# Single substitutions in a nanobody modelled against a VOC domain-containing protein

An alanine in a helix of the target, a VOC domain-containing protein, lay at the centre of the site covered by the starting nanobody (VHH). The effects reported here, like the structures behind them, came from prediction and may not reflect real binding.

Target sequence: MTQYPRTFSHIGLSVPNVDAAVEFYSKVMGFYVIMPPTDVTEDDSDIGVMCTDVFGPEWRKLRIAHMATGDRVGIELFEFDGNYPPENNMDFRRNGTFHFCIQDPDVEGLVQKIVAAGGKQRMPIRYYYPGEKPYRMVYVEDPFGIVFELYSHSYELTYSSGAYNS

Starting nanobody: QVQLQESGGGLVQPGGSLRLSCIASGRTDSIIAMGWFRQVPGKERTFVSGITLSDDGTYYVNSVKGRFTISRDRAKNTVYLQMNSLKPEDTAVYYCAAVVEGETDFYWGQGTQVTVSS

Predicted structure:
Amino acid sequence: MTQYPRTFSHIGLSVPNVDAAVEFYSKVMGFYVIMPPTDVTEDDSDIGVMCTDVFGPEWRKLRIAHMATGDRVGIELFEFDGNYPPENNMDFRRNGTFHFCIQDPDVEGLVQKIVAAGGKQRMPIRYYYPGEKPYRMVYVEDPFGIVFELYSHSYELTYSSGAYNS
Amino acid sequence: QVQLQESGGGLVQPGGSLRLSCIASGRTDSIIAMGWFRQVPGKERTFVSGITLSDDGTYYVNSVKGRFTISRDRAKNTVYLQMNSLKPEDTAVYYCAAVVEGETDFYWGQGTQVTVSS
């Protein structure tokens, strides 16, 4: 009997420098470190075999950090060995995940911190109910080009109020 | 429009210091963040340091932490980058950048050359 709703556990981000990413996501985004950057190599250890099952052969080595948001959702930061391809921080016509969203009632203040830390604001801040509600959104990039959204209010509240009716 | 003018670049020996300045003019009241990027020939500009203008929060790329300090003079619309313990790998053209509230593109200065060689 499998009647339980599943919960969202974590997301993984591939980053060119895990130390820099931990600093950004802790200092700017307020996430906290569960496990600091740790080396893992392609070897016969239990974790090495598991990673080879996940990534296939020739991943050689990686560094991984584990963080959590204020809502205790996990953020995994991976730094893989080798040159990073400059592919696609947002390709909305390619199948797959292309953004995630973080909630902060002070969207404007967080955008300032993101851009001061080397990130980017991708659009003007917009309202879902102009003139009626304070619900705001914006797309940004972290310093590594990873695209994400900021919401001022909860996802459920934003969309339960008839967001597309105007 | 925002205009940015850098100064303070030059030639310095390893271990030396330089102080870069960036003066903003034009629509300066709308600037929310300023900072520095650098570019080595054949590569893209990369983030060095930034400062939020609301609360003076400072940010640095790992390779310069503890060596570089960003600061500003609010009255003069000027941002500084104090660069200490300079290394040959810090050699680059340094660009001042400004971010205007609600706009997606950065405003850039013309760049100032920093060369660290023995």
């Amino acid at each position: 009997m499998t009647q339980y709703p599943r919960t969202f556990s974590h997301i993984g981000l591939s980053v060119p420098n895990v130390d820099a990413a931990v600093e950004f996501y802790s200092k700017v985004m307020g996430f906290y470190v569960i496990m600091p950057p740790t080396d893992v190599t392609e070897d016969d250890s239990d974790i090495g075999v598991m990673c080879t099952d996940v990534f296939g052969p020739e991943w050689r080595k990686l560094r991984i950090a584990h963080m959590a948001t204020g809502d205790r959702v996990g953020i995994e930061l991976f730094e893989f060995d080798g040159n990073y391809p400059p592919e696609n921080n947002m390709d909305f016509r390619r199948n797959g995940t292309f953004h995630f969203c973080i909630q902060d009632p002070d969207v404007e203040g967080l955008v300032q911190k993101i851009v001061a830390a080397g990130g980017k604001q991708r659009m003007p801040i917009r309202y879902y109910y102009p003139g009626e509600k304070p619900y705001r959104m914006v797309y940004v990039e972290d310093p590594f080009g990873i695209v994400f959204e900021l919401y001022s209010h909860s996802y459920e509240l934003t969309y339960s109020s008839g967001a597309y009716n105007s | 429009q925002v205009q940015l003018q850098e100064s303070g670049g030059g030639l310095v020996q390893p271990g030396g210091s330089l102080r870069l300045s960036c003066i903003a003019s034009g629509r300066t009241d709308s600037i929310i963040a300023m900072g520095w990027f650098r570019q080595v020939p054949g590569k893209e500009r990369t983030f060095v340091s930034g400062i939020t203008l609301s609360d003076d929060g400072t940010y640095y790329v790992n390779s310069v932490k503890g060596r570089f300090t960003i600061s500003r003079d609010r009255a003069k619309n000027t941002v500084y980058l104090q660069m200490n313990s300079l290394k040959p790998e810090d050699t680059a053209v340094y660009y001042c950048a400004a971010v205007v509230e609600g706009e997606t593109d950065f405003y850039w200065g013309q760049g100032t050359q920093v060369t660290v060689s023995s």

Residues were numbered sequentially along each chain, without an antibody numbering scheme. The central alanine, target A116, was approached by nanobody A33, F47, T52 and Y59. Its helix also presented Q112, K113, V115 and A117. The target site extended to another helix bearing E23, K27 and V28, and to a loop containing Q121 to P124. Each variant carried one nanobody substitution and was compared with the parent sequence, meaning the best design at that point.

(1) G102→R replaced a CDR3 glycine that only grazed target P124. Binding to the target was predicted to be reduced, and the parent sequence was kept. The variant could not be placed on the target with confidence. Glycine permits backbone angles that other residues disfavor, so arginine may have altered the loop, although the faint original contact offered little to explain the result.

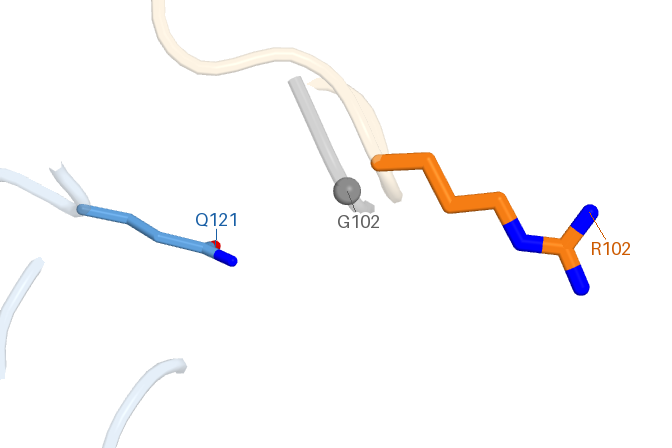
G102→R is shown near target Q121, with the old side chain in gray, the new one in orange and target residues in blue. Here and below, any dashes link polar atoms that lie close in one sampled model; the description keeps to bonds found in a majority of the models.

(2) G50→L added a branched hydrocarbon side chain in CDR2, where glycine had made marginal contact with target A116. The variant was assessed against the parent sequence, and its predicted binding was judged far worse. No reliable binding orientation emerged. The absence of a side chain probably allowed the target helix to approach closely, leaving no room for leucine.

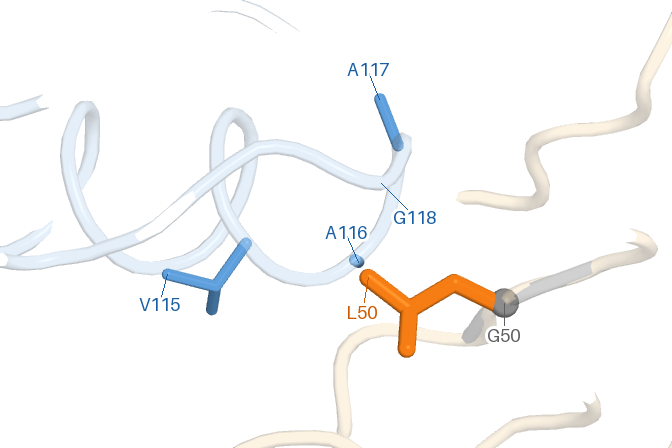
G50→L is laid onto the earlier design's pose, beside target V115, A116, A117 and G118.

(3) T104→Y changed a CDR3 threonine that rested against target R122 and M123. With tyrosine in place, predicted binding fell, and the substitution was discarded. The position of the nanobody became uncertain. A large aromatic ring may have been difficult to fit against a stretch of target loop that had accommodated a compact side chain.

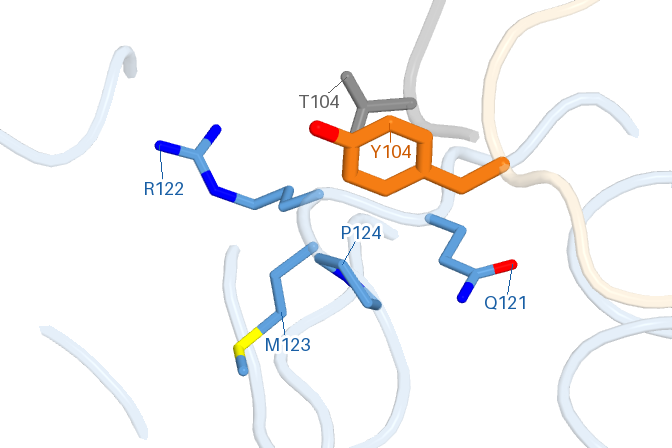
T104→Y is shown with target Q121, R122, M123 and P124.

(4) S54→Q lengthened a CDR2 residue whose serine formed a hydrogen bond with target Q112. In the computational screen, this substitution was predicted to weaken binding greatly. No dependable model of the complex was obtained. Glutamine can also form hydrogen bonds, but its amide lies farther from the backbone, and the added length may have crowded this edge of the interface.

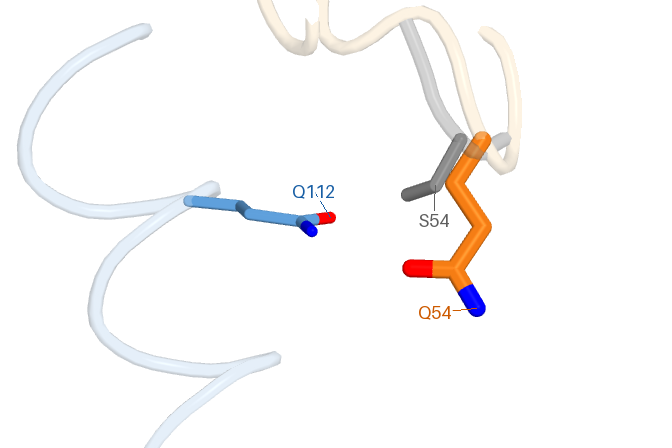
S54→Q is shown beside target Q112.

(5) S54→V exchanged the same serine, and its hydrogen bond to target Q112, for a branched nonpolar residue. Predicted affinity went down, though less steeply than with glutamine. The binding orientation was again unresolved. Both replacements were larger than serine, which suggested limited space, but these variants could not separate added bulk from loss of the hydroxyl group.

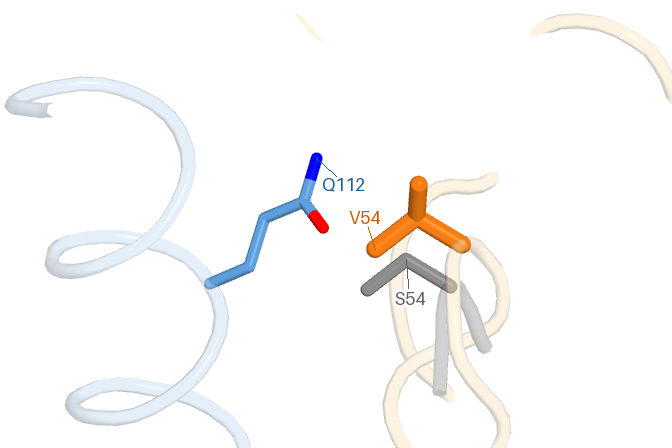
S54→V is shown beside target Q112.

(6) I32→T placed a smaller, more polar residue in CDR1, where isoleucine lay against target Q112. Modelled binding to the target improved, and this variant became the parent sequence. T32 still contacted Q112, while nanobody T104 gained contact with target Q121 and nanobody F106 with target V115. T104 lost its contact with target R122, and the hydrogen bond from nanobody S54 to Q112 disappeared. Threonine may have suited the polar glutamine better, and its smaller size may have let the nanobody settle so that CDR3 met more of the target.

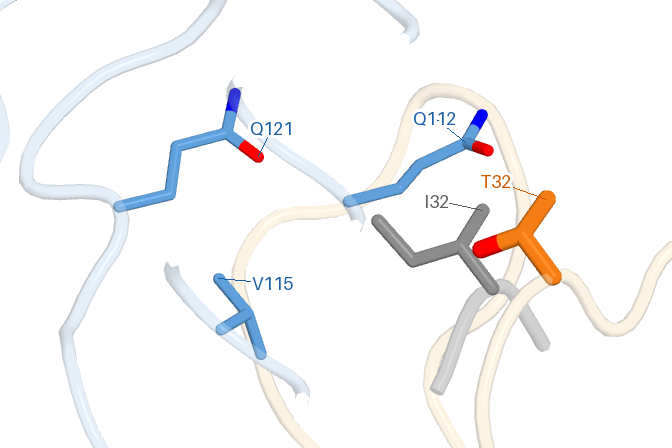
I32→T is shown with target Q112, V115 and Q121.

(7) T52→Q altered a CDR2 threonine that leaned on target K113. Compared with the new parent sequence, the variant was judged far worse in predicted binding and was set aside. It adopted no well-supported position on the target. A short side chain appeared to suit this close approach to the helix, whereas the longer, more flexible glutamine may have held the two surfaces apart.

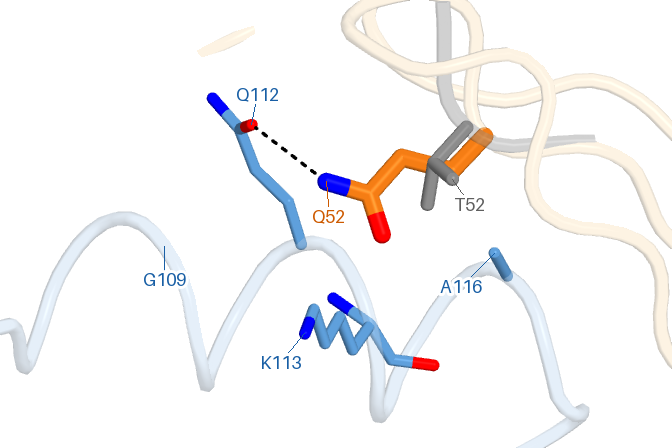
T52→Q is shown with target G109, Q112, K113 and A116.

(8) T104→V replaced a hydroxyl with a methyl group at the CDR3 position that now met target Q121, M123 and P124. With valine in place, predicted binding rose, and the substitution was carried forward alongside I32→T. V104 touched the same target residues. Because valine and threonine have nearly the same shape, the gain probably came from a better chemical match to the nonpolar methionine and proline. The earlier tyrosine result suggested that this preference applied to a compact side chain.

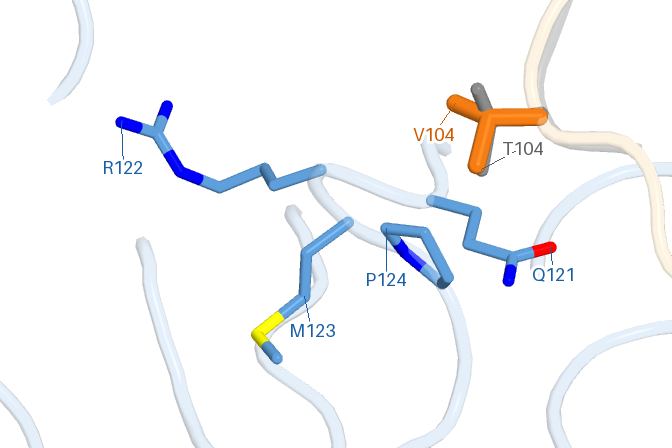
T104→V is shown with target Q121, R122, M123 and P124.

(9) S54→G removed the side chain of a CDR2 serine that by this stage merely brushed target Q112. The substitution was predicted to leave binding essentially unchanged, and the parent sequence was retained. G54 made no persistent contact with the target. The serine hydrogen bond had already been lost with I32→T, so there was probably little left to give up.

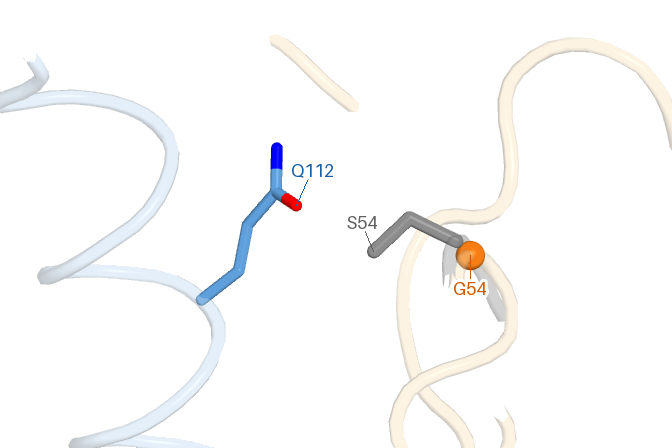
S54→G is shown beside target Q112.

(10) F106→A truncated a CDR3 phenylalanine that lay against target V115. Predicted affinity stayed about the same, and phenylalanine was kept. A106 had no consistent contact with the target. The contact between the ring and the valine therefore seemed to contribute little, even though it had appeared together with the earlier gain from I32→T.

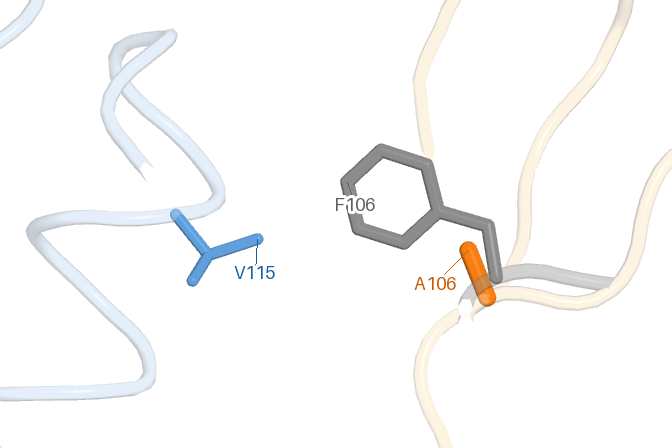
F106→A is shown beside target V115.

(11) D55→P introduced proline into CDR2 in place of an aspartate that had only slight contact with target K113. Binding to the target was predicted to be sharply reduced, and the variant was dropped. P55 did not maintain any target contact. The loss of so light a contact did not readily explain the size of the effect. Proline restricts the backbone and lacks an amide hydrogen, so it may have distorted the loop. Removing a negative charge near the lysine could also have contributed.

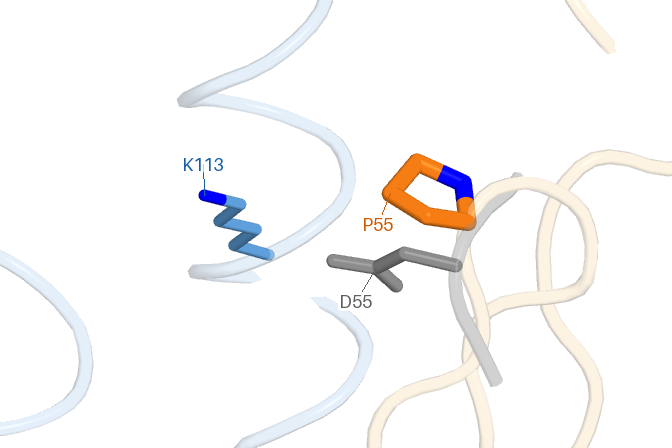
D55→P is shown beside target K113.

(12) G50→S made a modest addition at the CDR2 glycine that skimmed target A116. Set against the parent sequence, its predicted binding was judged far worse. The complex could not be modelled with confidence. Small, polar serine and large, nonpolar leucine had both incurred heavy penalties, which suggested that this position had almost no room for a side chain or needed the backbone freedom of glycine.

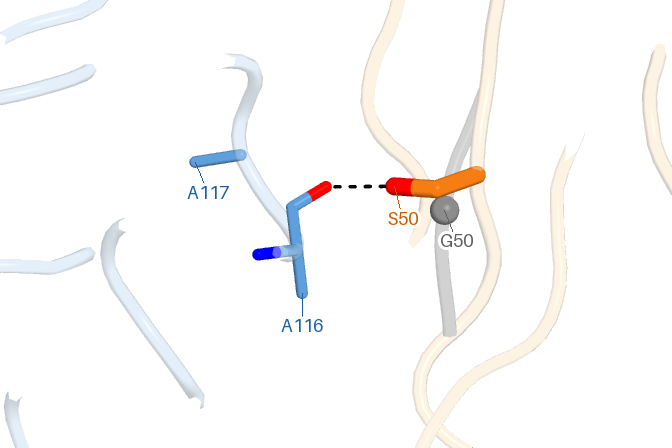
G50→S is shown with target A116 and A117.

(13) A33→T enlarged a CDR1 alanine that now only just reached target Q112 and A116. With threonine in place, predicted binding rose, and the variant became the parent sequence, retaining I32→T and T104→V. T33 sat firmly against A116. The branched side chain probably filled a small gap over the target alanine, in contrast to nanobody position 50, where additions near the same residue had been penalized.

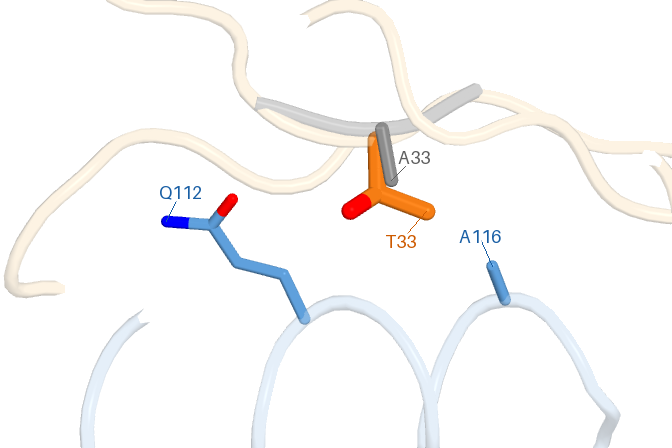
A33→T is shown with target Q112 and A116.

(14) S54→A deleted the hydroxyl of the CDR2 serine, which remained in marginal contact with target Q112. The screen predicted no appreciable change in binding, and serine was retained. A54 formed no lasting target contact. Glycine, alanine and serine had thus performed alike, whereas valine and glutamine had been unfavorable. Small size seemed the likeliest requirement, although the larger residues had been tested in the starting sequence, where the hydrogen bond was still present.

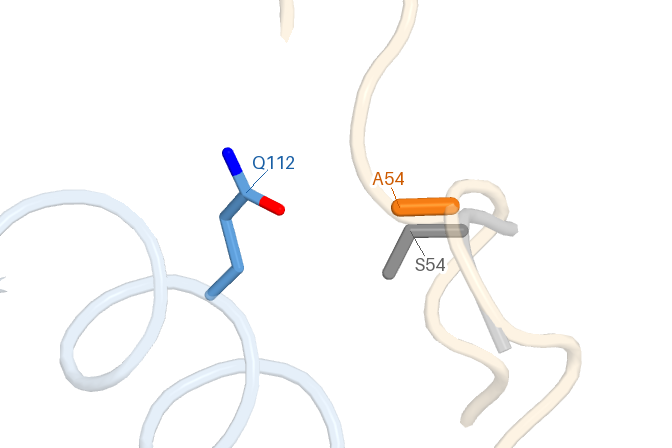
S54→A is shown beside target Q112.

(15) T32→E put a longer, negatively charged residue at the CDR1 position that rested on target Q112. Predicted affinity went down, and T32 was kept. E32 nevertheless preserved contact with Q112 and added a hydrogen bond to it, so the contacts alone did not account for the decline. The cost of partly removing a carboxylate from water may have outweighed the new bond. Threonine had now outperformed both isoleucine and glutamate, consistent with a preference for a short, uncharged, polar residue.

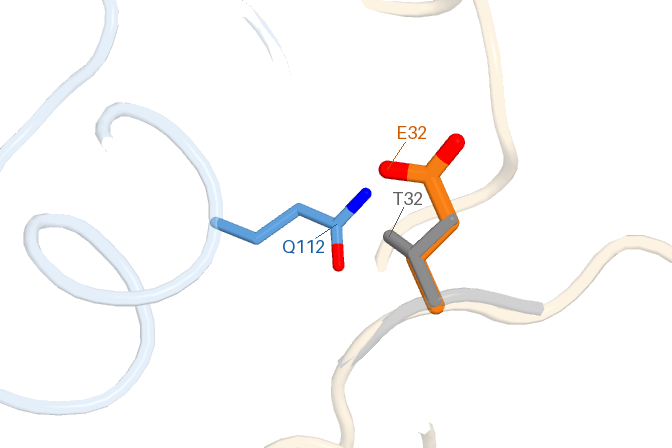
T32→E is shown beside target Q112.

(16) T58→D changed a CDR2 threonine that formed a backbone hydrogen bond with target K27. Modelled binding to the target was about the same, so the parent sequence stood. D58 preserved the bond, as was reasonable for an interaction made through the main chain. No salt bridge to the lysine appeared, and the added negative charge seemed to offer no advantage.

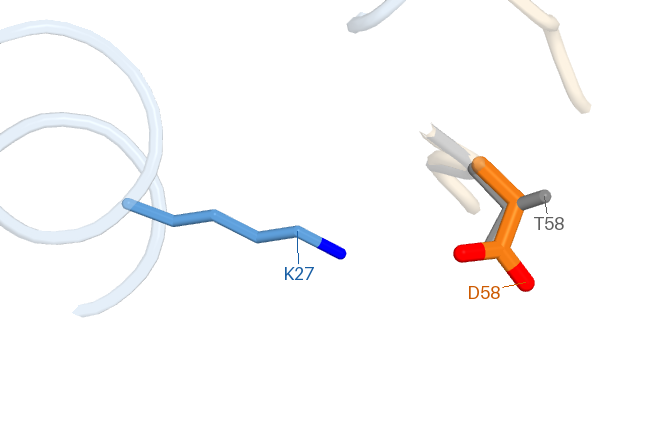
T58→D is shown beside target K27.

(17) Y59→L replaced the CDR2 tyrosine that spanned target K27, V28, A116 and A117. Relative to the parent sequence, predicted binding was judged far worse, and the substitution was rejected. The variant had no trustworthy placement on the target. Leucine retained hydrophobic character but probably lacked the reach and flat surface with which tyrosine had bridged the two helices.

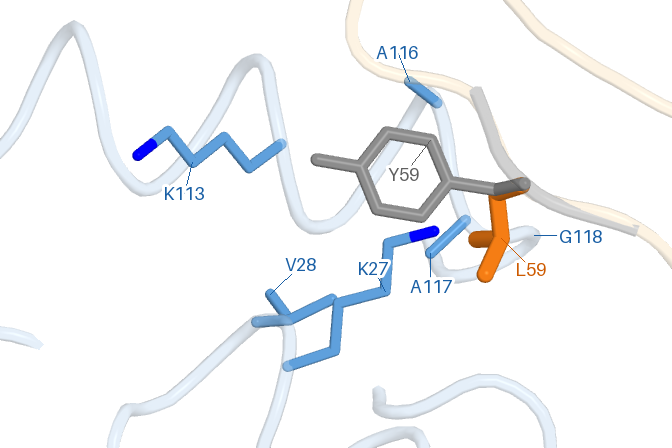
Y59→L is laid onto the earlier design's pose, with target K27, V28, K113, A116, A117 and G118.

(18) Y59→R substituted a long, positively charged side chain for the same tyrosine, which covered target K27, V28, A116 and A117. With arginine in place, predicted binding fell steeply, and tyrosine was retained. The arrangement of the complex was again uncertain. Arginine would have brought charge onto a largely nonpolar patch flanked by target K27 and K113. Together with the leucine result, this suggested that neither length nor hydrophobicity alone could replace the aromatic ring.

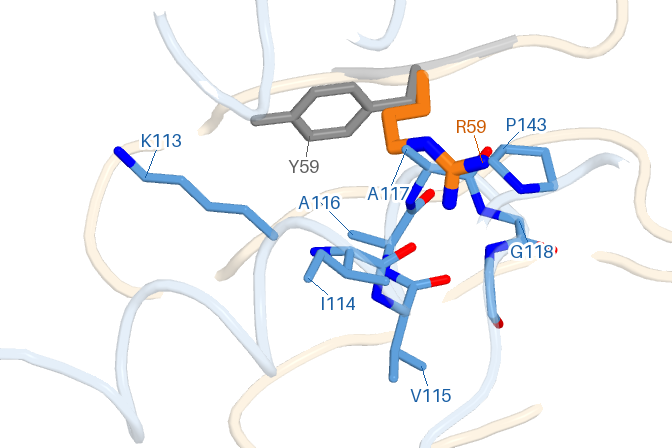
Y59→R is laid onto the earlier design's pose, with target residues including K113, V115, A116 and A117.

The best design overall was variant 13, carrying I32→T + A33→T + T104→V. It was predicted to bind far better than the starting nanobody, and its interface was modelled with confidence.

Final nanobody: QVQLQESGGGLVQPGGSLRLSCIASGRTDSITTMGWFRQVPGKERTFVSGITLSDDGTYYVNSVKGRFTISRDRAKNTVYLQMNSLKPEDTAVYYCAAVVEGEVDFYWGQGTQVTVSS

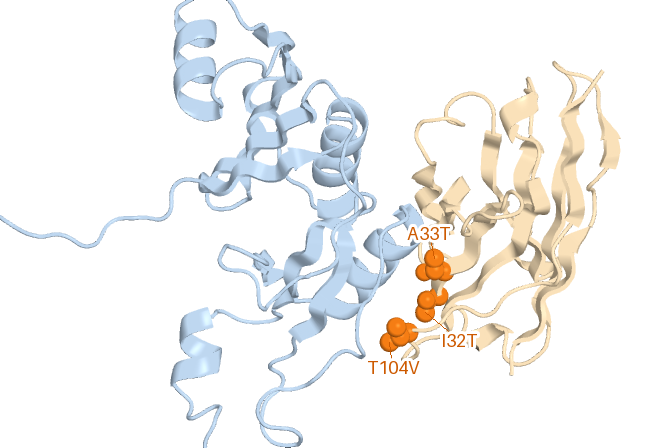
The whole final complex is shown with the target in pale blue, the nanobody in pale orange and the side chains that differ from the start as orange spheres.

Taken together, the predictions favored a close fit around target A116. On the nanobody, this meant tyrosine at position 59 to bridge the helices, glycine at 50, and threonine at 33 against A116 itself. Short, uncharged threonines were preferred at 32, facing target Q112, and at 52, facing Q112 and K113. Compact, nonpolar valine at 104 best matched target Q121, M123 and P124. Framework F47 lay over target A116, A117 and G118, and framework K65 formed a salt bridge with target E23, although neither was tested by substitution. Nanobody position 58 supplied a backbone hydrogen bond to target K27 with either threonine or aspartate, position 54 accepted small residues, and the ring at 106 appeared dispensable.

The predictions disfavored adding a side chain at nanobody position 50, replacing Y59 with leucine or arginine, and introducing bulkier residues at 52, 54 or 104. Proline at 55, arginine at 102 and glutamate at 32 were also unfavorable. The modelled gains came from small adjustments of size and polarity at positions already touching the target.